Client: What surface does the binder cover on this OTU domain-containing protein from Lupinus?

Target: MFIRGQSMMINGTQDTAKEENDHMIAVMLSQEYAKLDGTFVSYISNPNTCYQSRLLETLNTHGLCEVKVRGDGNCQFSALSQQIYGSTKHHMRVRDKIMKHLRHQKQLYESYVTTDYKIYCKRMKKCGEWGDHVTLQAAADKYEAKICVLTSSTNNPVIEIMPQQQTPKHEFWLSFSGVHYNSLHPVQHKPRRKFWLF

Starting binder: SIKKLYKKQKKKFKKIFKKFLKKAVKIFFRLKKRLYKLTGGGSIEQLKTLFKKFLKLVIKKAKSMIKNFKIQIHQILFDHFFQQRQ

Consultant: Both binder helices lie along a helical stretch of the target from M24 to I44, where hydrophobic residues mix with the acidic E32 and D37. The second helix continues past the target's W130 and H133 to strands bearing I159, I161 and F176. All structures and binding effects here come from computation, not measurement.

Client: Does F20->Y help or harm binding?

Consultant: Neither, in the prediction. On the binder's first helix, F20 rests against the target's L36 and F40. Tyrosine adds a hydroxyl and keeps only the L36 contact, at no evident cost. The starting binder remains the best design so far.

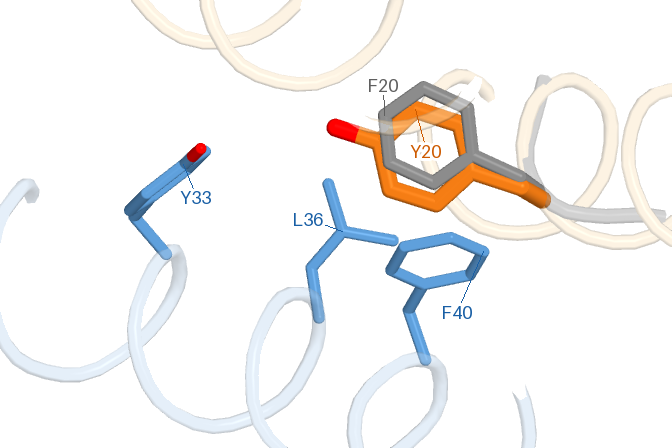
F20->Y near the target's Y33, L36 and F40, with the old side chain gray, the new one orange and target residues blue. Each close-up shows one of several predicted models, with close polar atoms joined by dashes; the text goes by what most predictions agree on, which may be fewer bonds.

Client: Does the L57->Y variant hold the target more tightly?

Consultant: Its predicted grip stays similar, so leucine stays. This second-helix residue touches the target's L29 and Y33. Tyrosine trades L29 for L36 and hydrogen-bonds to D37, but first-helix contacts are lost, perhaps offsetting the gain.

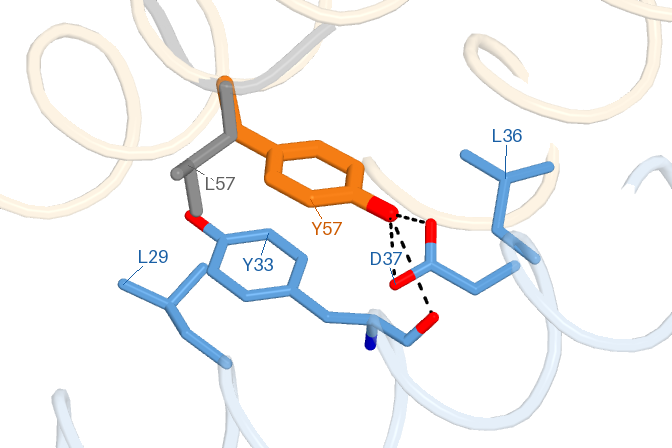
L57->Y with the target's L29, Y33, L36 and D37.

Client: After L50->M, how well does it bind?

Consultant: About as well as before, by prediction, and the substitution is dropped. Leucine, on the second helix, sits against the target's M28 and L29. The more flexible methionine only grazes them, suggesting that a close fit here is dispensable.

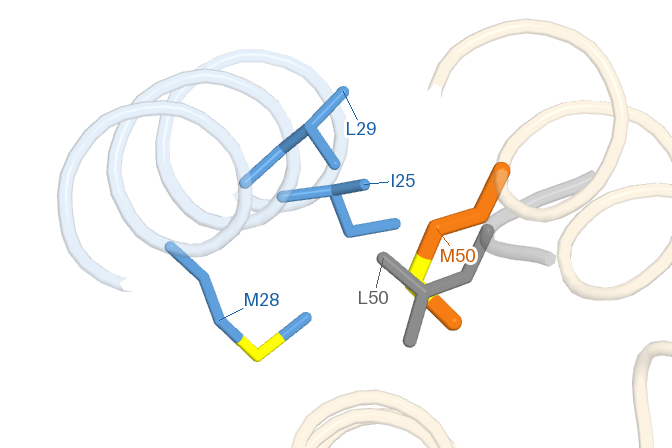
L50->M with the target's I25, M28 and L29.

Client: What happens to affinity with K70->M?

Consultant: Computed affinity holds steady, so lysine stays. Both side chains lean from the second helix onto the target's W130. The contact probably relies on their hydrocarbon portions more than on charge.

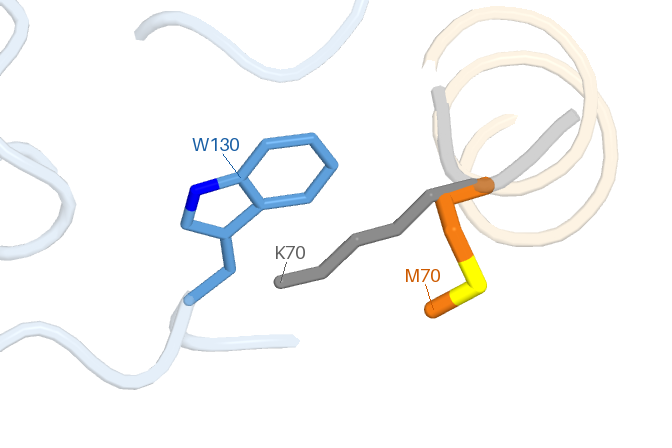
K70->M with the target's W130.

Client: Does F13->Y make the binder stick better?

Consultant: No, modelled binding stays roughly where it was. Neither ring at this first-helix position makes lasting contact with the target, so the hydroxyl has little to offer. It is not kept.

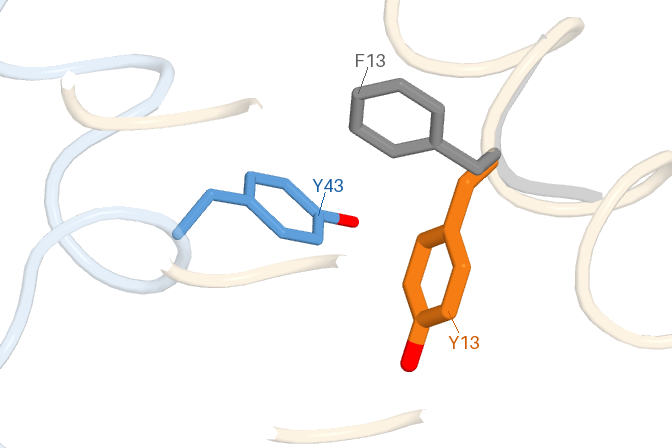
F13->Y with the target's Y43.

Client: Is L31->H a help or a harm?

Consultant: Neither is predicted, and leucine stays. From the first helix it meets the target's M28, L29 and E32. Histidine loses E32 but retains the hydrophobic pair, so some polarity seems tolerable.

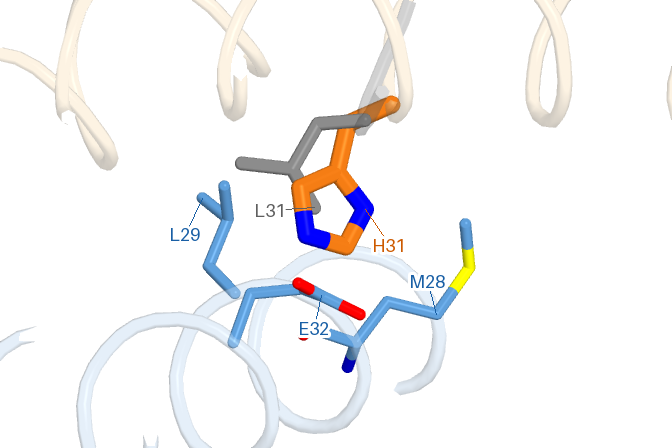
L31->H with the target's M28, L29 and E32.

Client: Does L35->R tighten the hold?

Consultant: The modelled hold is similar, so it is set aside. This first-helix leucine touches the target's I25. Arginine, long and charged, merely brushes K18 and N21, and the binder shifts position, exchanging some contacts for others.

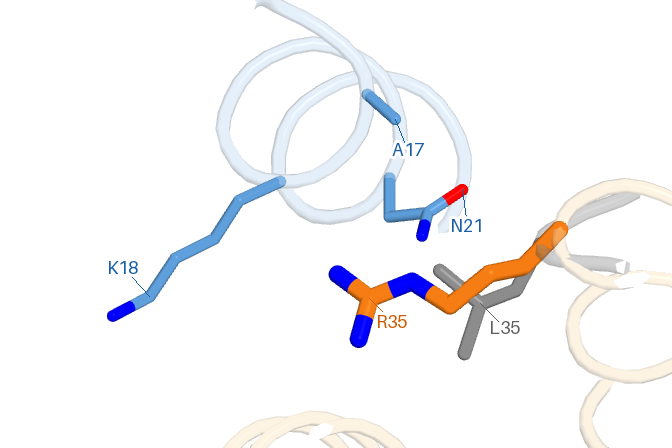
L35->R with the target's A17, K18 and N21, the old binder overlaid on the new pose.

Client: How well does it bind after I27->A?

Consultant: Better than before, the prediction says, making this the best design so far. Isoleucine on the first helix presses against the target's E32, K35 and L36, while alanine hardly reaches E32. Lost contacts do not explain a gain, though a bulky hydrophobic group may sit poorly beside those charged residues.

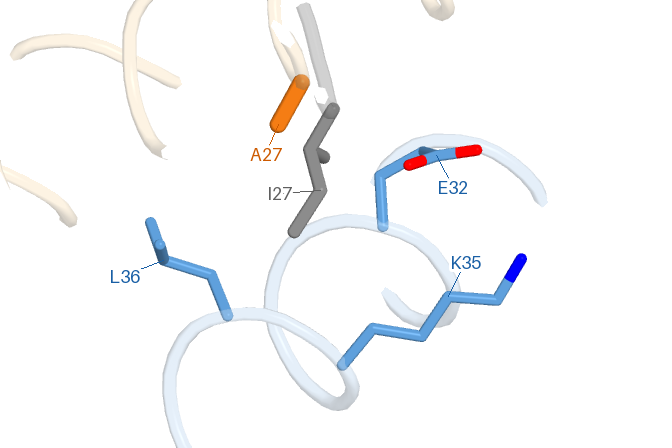
I27->A with the target's E32, K35 and L36.

Client: Building on that, what does R30->G/S64->D/Q83->Y do to affinity?

Consultant: Predicted affinity falls sharply, and the set is discarded. Glycine removes the first helix's R30 salt bridge to the target's E32 and may destabilize that helix. On the second, aspartate loses serine's faint touch on I44, while tyrosine keeps glutamine's contacts with N156 and I159 and hydrogen-bonds to T151. Glycine is a plausible culprit, but this step cannot isolate it.

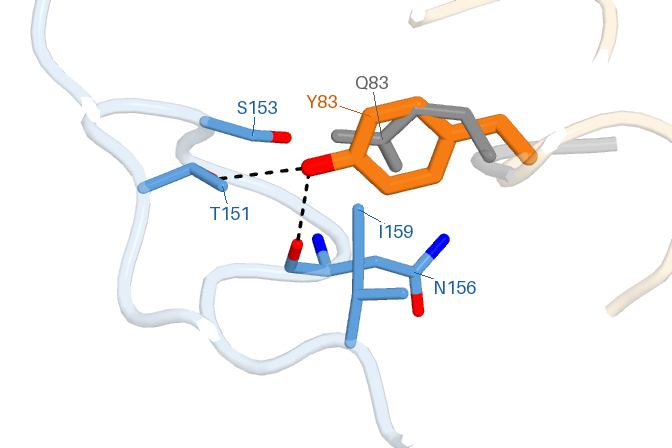
Q83->Y with the target's T151, S153, N156 and I159.

Client: Does it stick better with I16->R?

Consultant: No, computed binding is worse, so isoleucine stays. It nestles from the first helix against the target's F40 and Y43, which arginine scarcely reaches. This aromatic patch apparently prefers a hydrophobic partner.

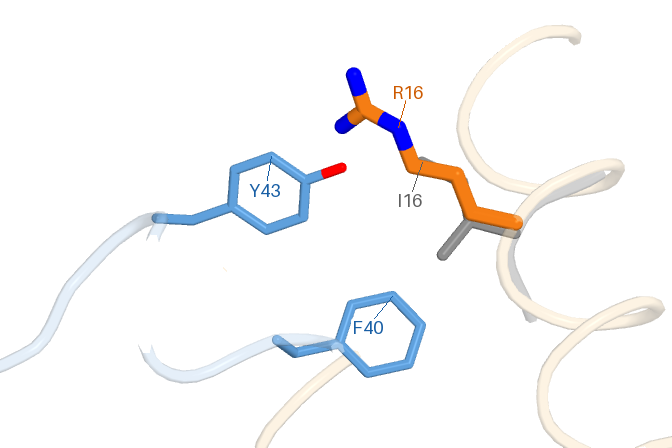
I16->R with the target's F40 and Y43.

Client: Does F81->Y help or harm?

Consultant: Neither, as modelled, and phenylalanine stays. Near the end of the second helix, either ring contacts the target's Y112, H133 and Q137. The hydroxyl fits but finds no evident hydrogen bond.

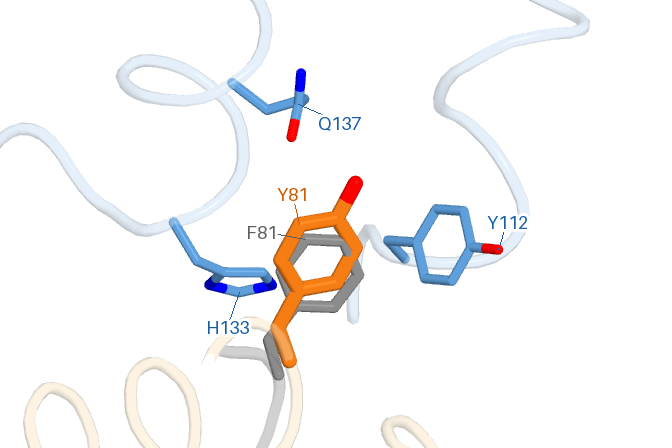
F81->Y with the target's Y112, H133 and Q137.

Client: Does the R30->N/L57->F/K70->I variant grip more tightly?

Consultant: Its predicted grip loosens greatly, so it is dropped. Asparagine reduces the salt bridge with the target's E32 to a hydrogen bond. Phenylalanine moves from L29 and Y33 to Y33 and L36, with no hydroxyl for D37, and isoleucine still meets W130. Losing R30 again accompanies a large decline, but the blame may be shared.

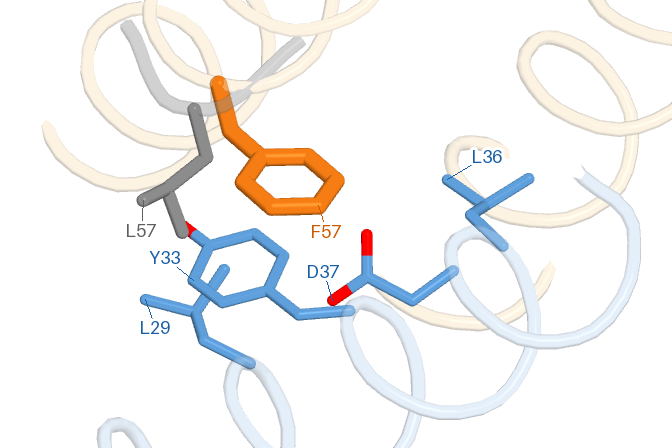
L57->F with the target's L29, Y33, L36 and D37.

Client: After A24->S/H74->R/F82->Q, how well does it bind?

Consultant: Far less well, by computation, and none is kept. On the first helix, serine weakens alanine's contact with the target's L36. On the second, arginine leaves histidine's partner D132 for W130 and backbone hydrogen bonds to G131 and V179. F82 sits among the target's H133, L136, I159 and I161, whereas glutamine retains only I159. Vacating that largely hydrophobic site could be costly, though its share is unknown.

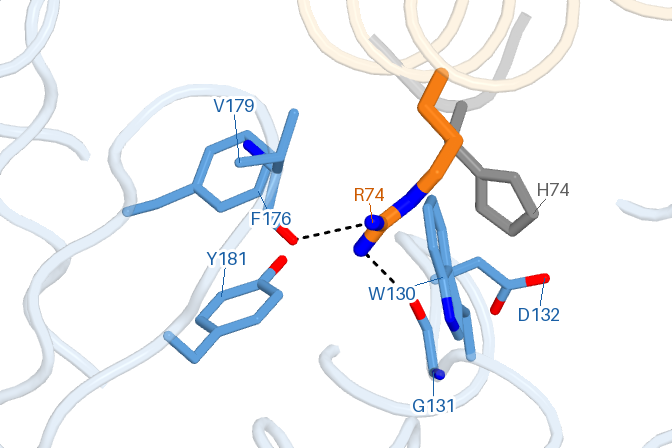
H74->R with the target's W130, G131, D132, F176, V179 and Y181.

Client: What happens to affinity with K53->R/L57->Y/K70->R?

Consultant: Modelled affinity rises, and this becomes the best design so far. On the second helix, R53 keeps lysine's contact with the target's L29 and adds a backbone hydrogen bond with Y33. Y57 gives up L29 but spans Y33, L36 and D37, hydrogen-bonding to the last, while R70 stays on W130. The binder's F54 also gains Y33 and L36. Since L57->Y alone made no clear predicted difference to the starting binder, credit goes to the combination.

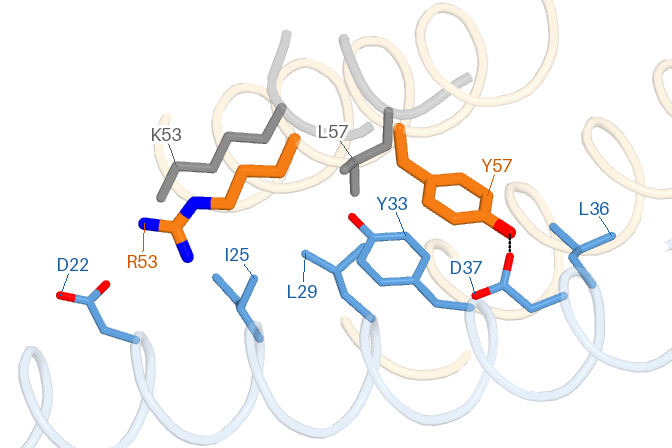
L57->Y and K53->R with the target's D22, I25, L29, Y33, L36 and D37.

Client: From there, does K23->F/I71->R/F82->M make it stick better?

Consultant: No, predicted binding worsens, so the set is dropped. On the first helix, phenylalanine adds the target's K35 and L36 to lysine's T39 and F40. On the second, arginine keeps isoleucine's V179 contact but loses W130, and methionine loses H133 and L136. Those losses may outweigh the wider contact.

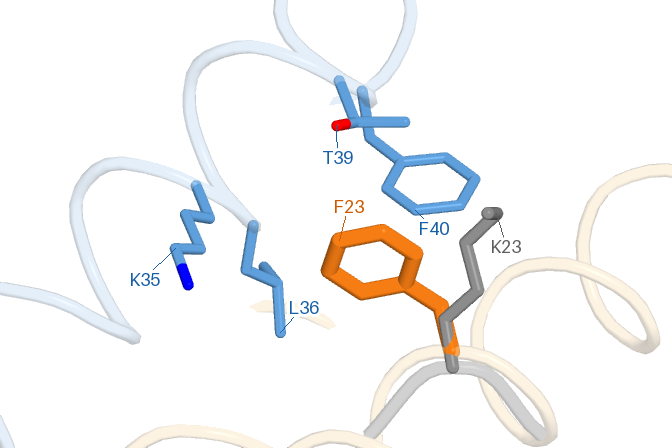
K23->F with the target's K35, L36, T39 and F40.

Client: Does Y57->G/F78->Y/F82->W help or harm?

Consultant: It harms predicted binding and is not kept. Glycine gives up tyrosine's packing and its hydrogen bond to the target's D37. Further along the second helix, Y78 keeps F176 and adds I159, while W82 swaps L136 for Q137. Either the missing tyrosine or a poorer fit of the larger rings could be responsible.

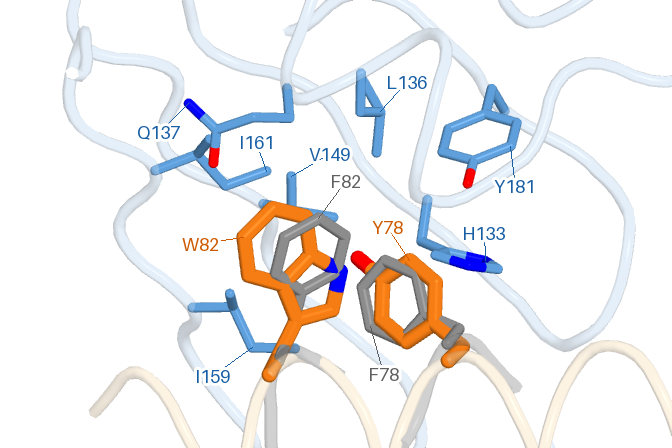
F82->W and F78->Y with the target's H133, L136, Q137, V149, I159, I161 and Y181.

Client: Which design is best overall?

Consultant: The one carrying I27->A/K53->R/L57->Y/K70->R. It is predicted to bind far better than the start, with a confidently modelled interface.

Final binder: SIKKLYKKQKKKFKKIFKKFLKKAVKAFFRLKKRLYKLTGGGSIEQLKTLFKRFLKYVIKKAKSMIKNFRIQIHQILFDHFFQQRQ

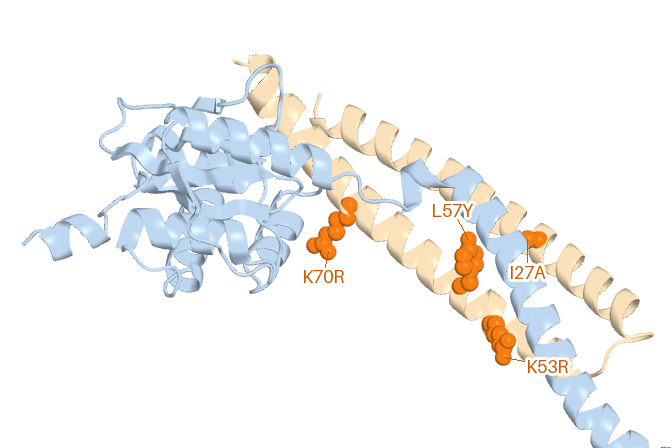
The whole final complex, target pale blue and binder pale orange, with side chains that differ from the start as orange spheres.

Client: So what does this target want from a binder?

Consultant: The predictions favor a hydrophobic residue at binder position 16 against the target's F40 and Y43, and a small one at 27 beside E32. They favor arginines at 53 and 70 together with a tyrosine at 57 that reaches the target's D37.

They also favor keeping the binder's R30 paired with E32, and its F82 among H133, L136, I159 and I161, although both were changed only alongside other residues. In the final model, the binder's F54, I71, F78 and F81 supply further hydrophobic contact. Extra hydroxyls at 13, 20 and 81 bring no predicted gain. Avoid arginine at 16 and, more tentatively, glycine at the helical contact positions 30 and 57.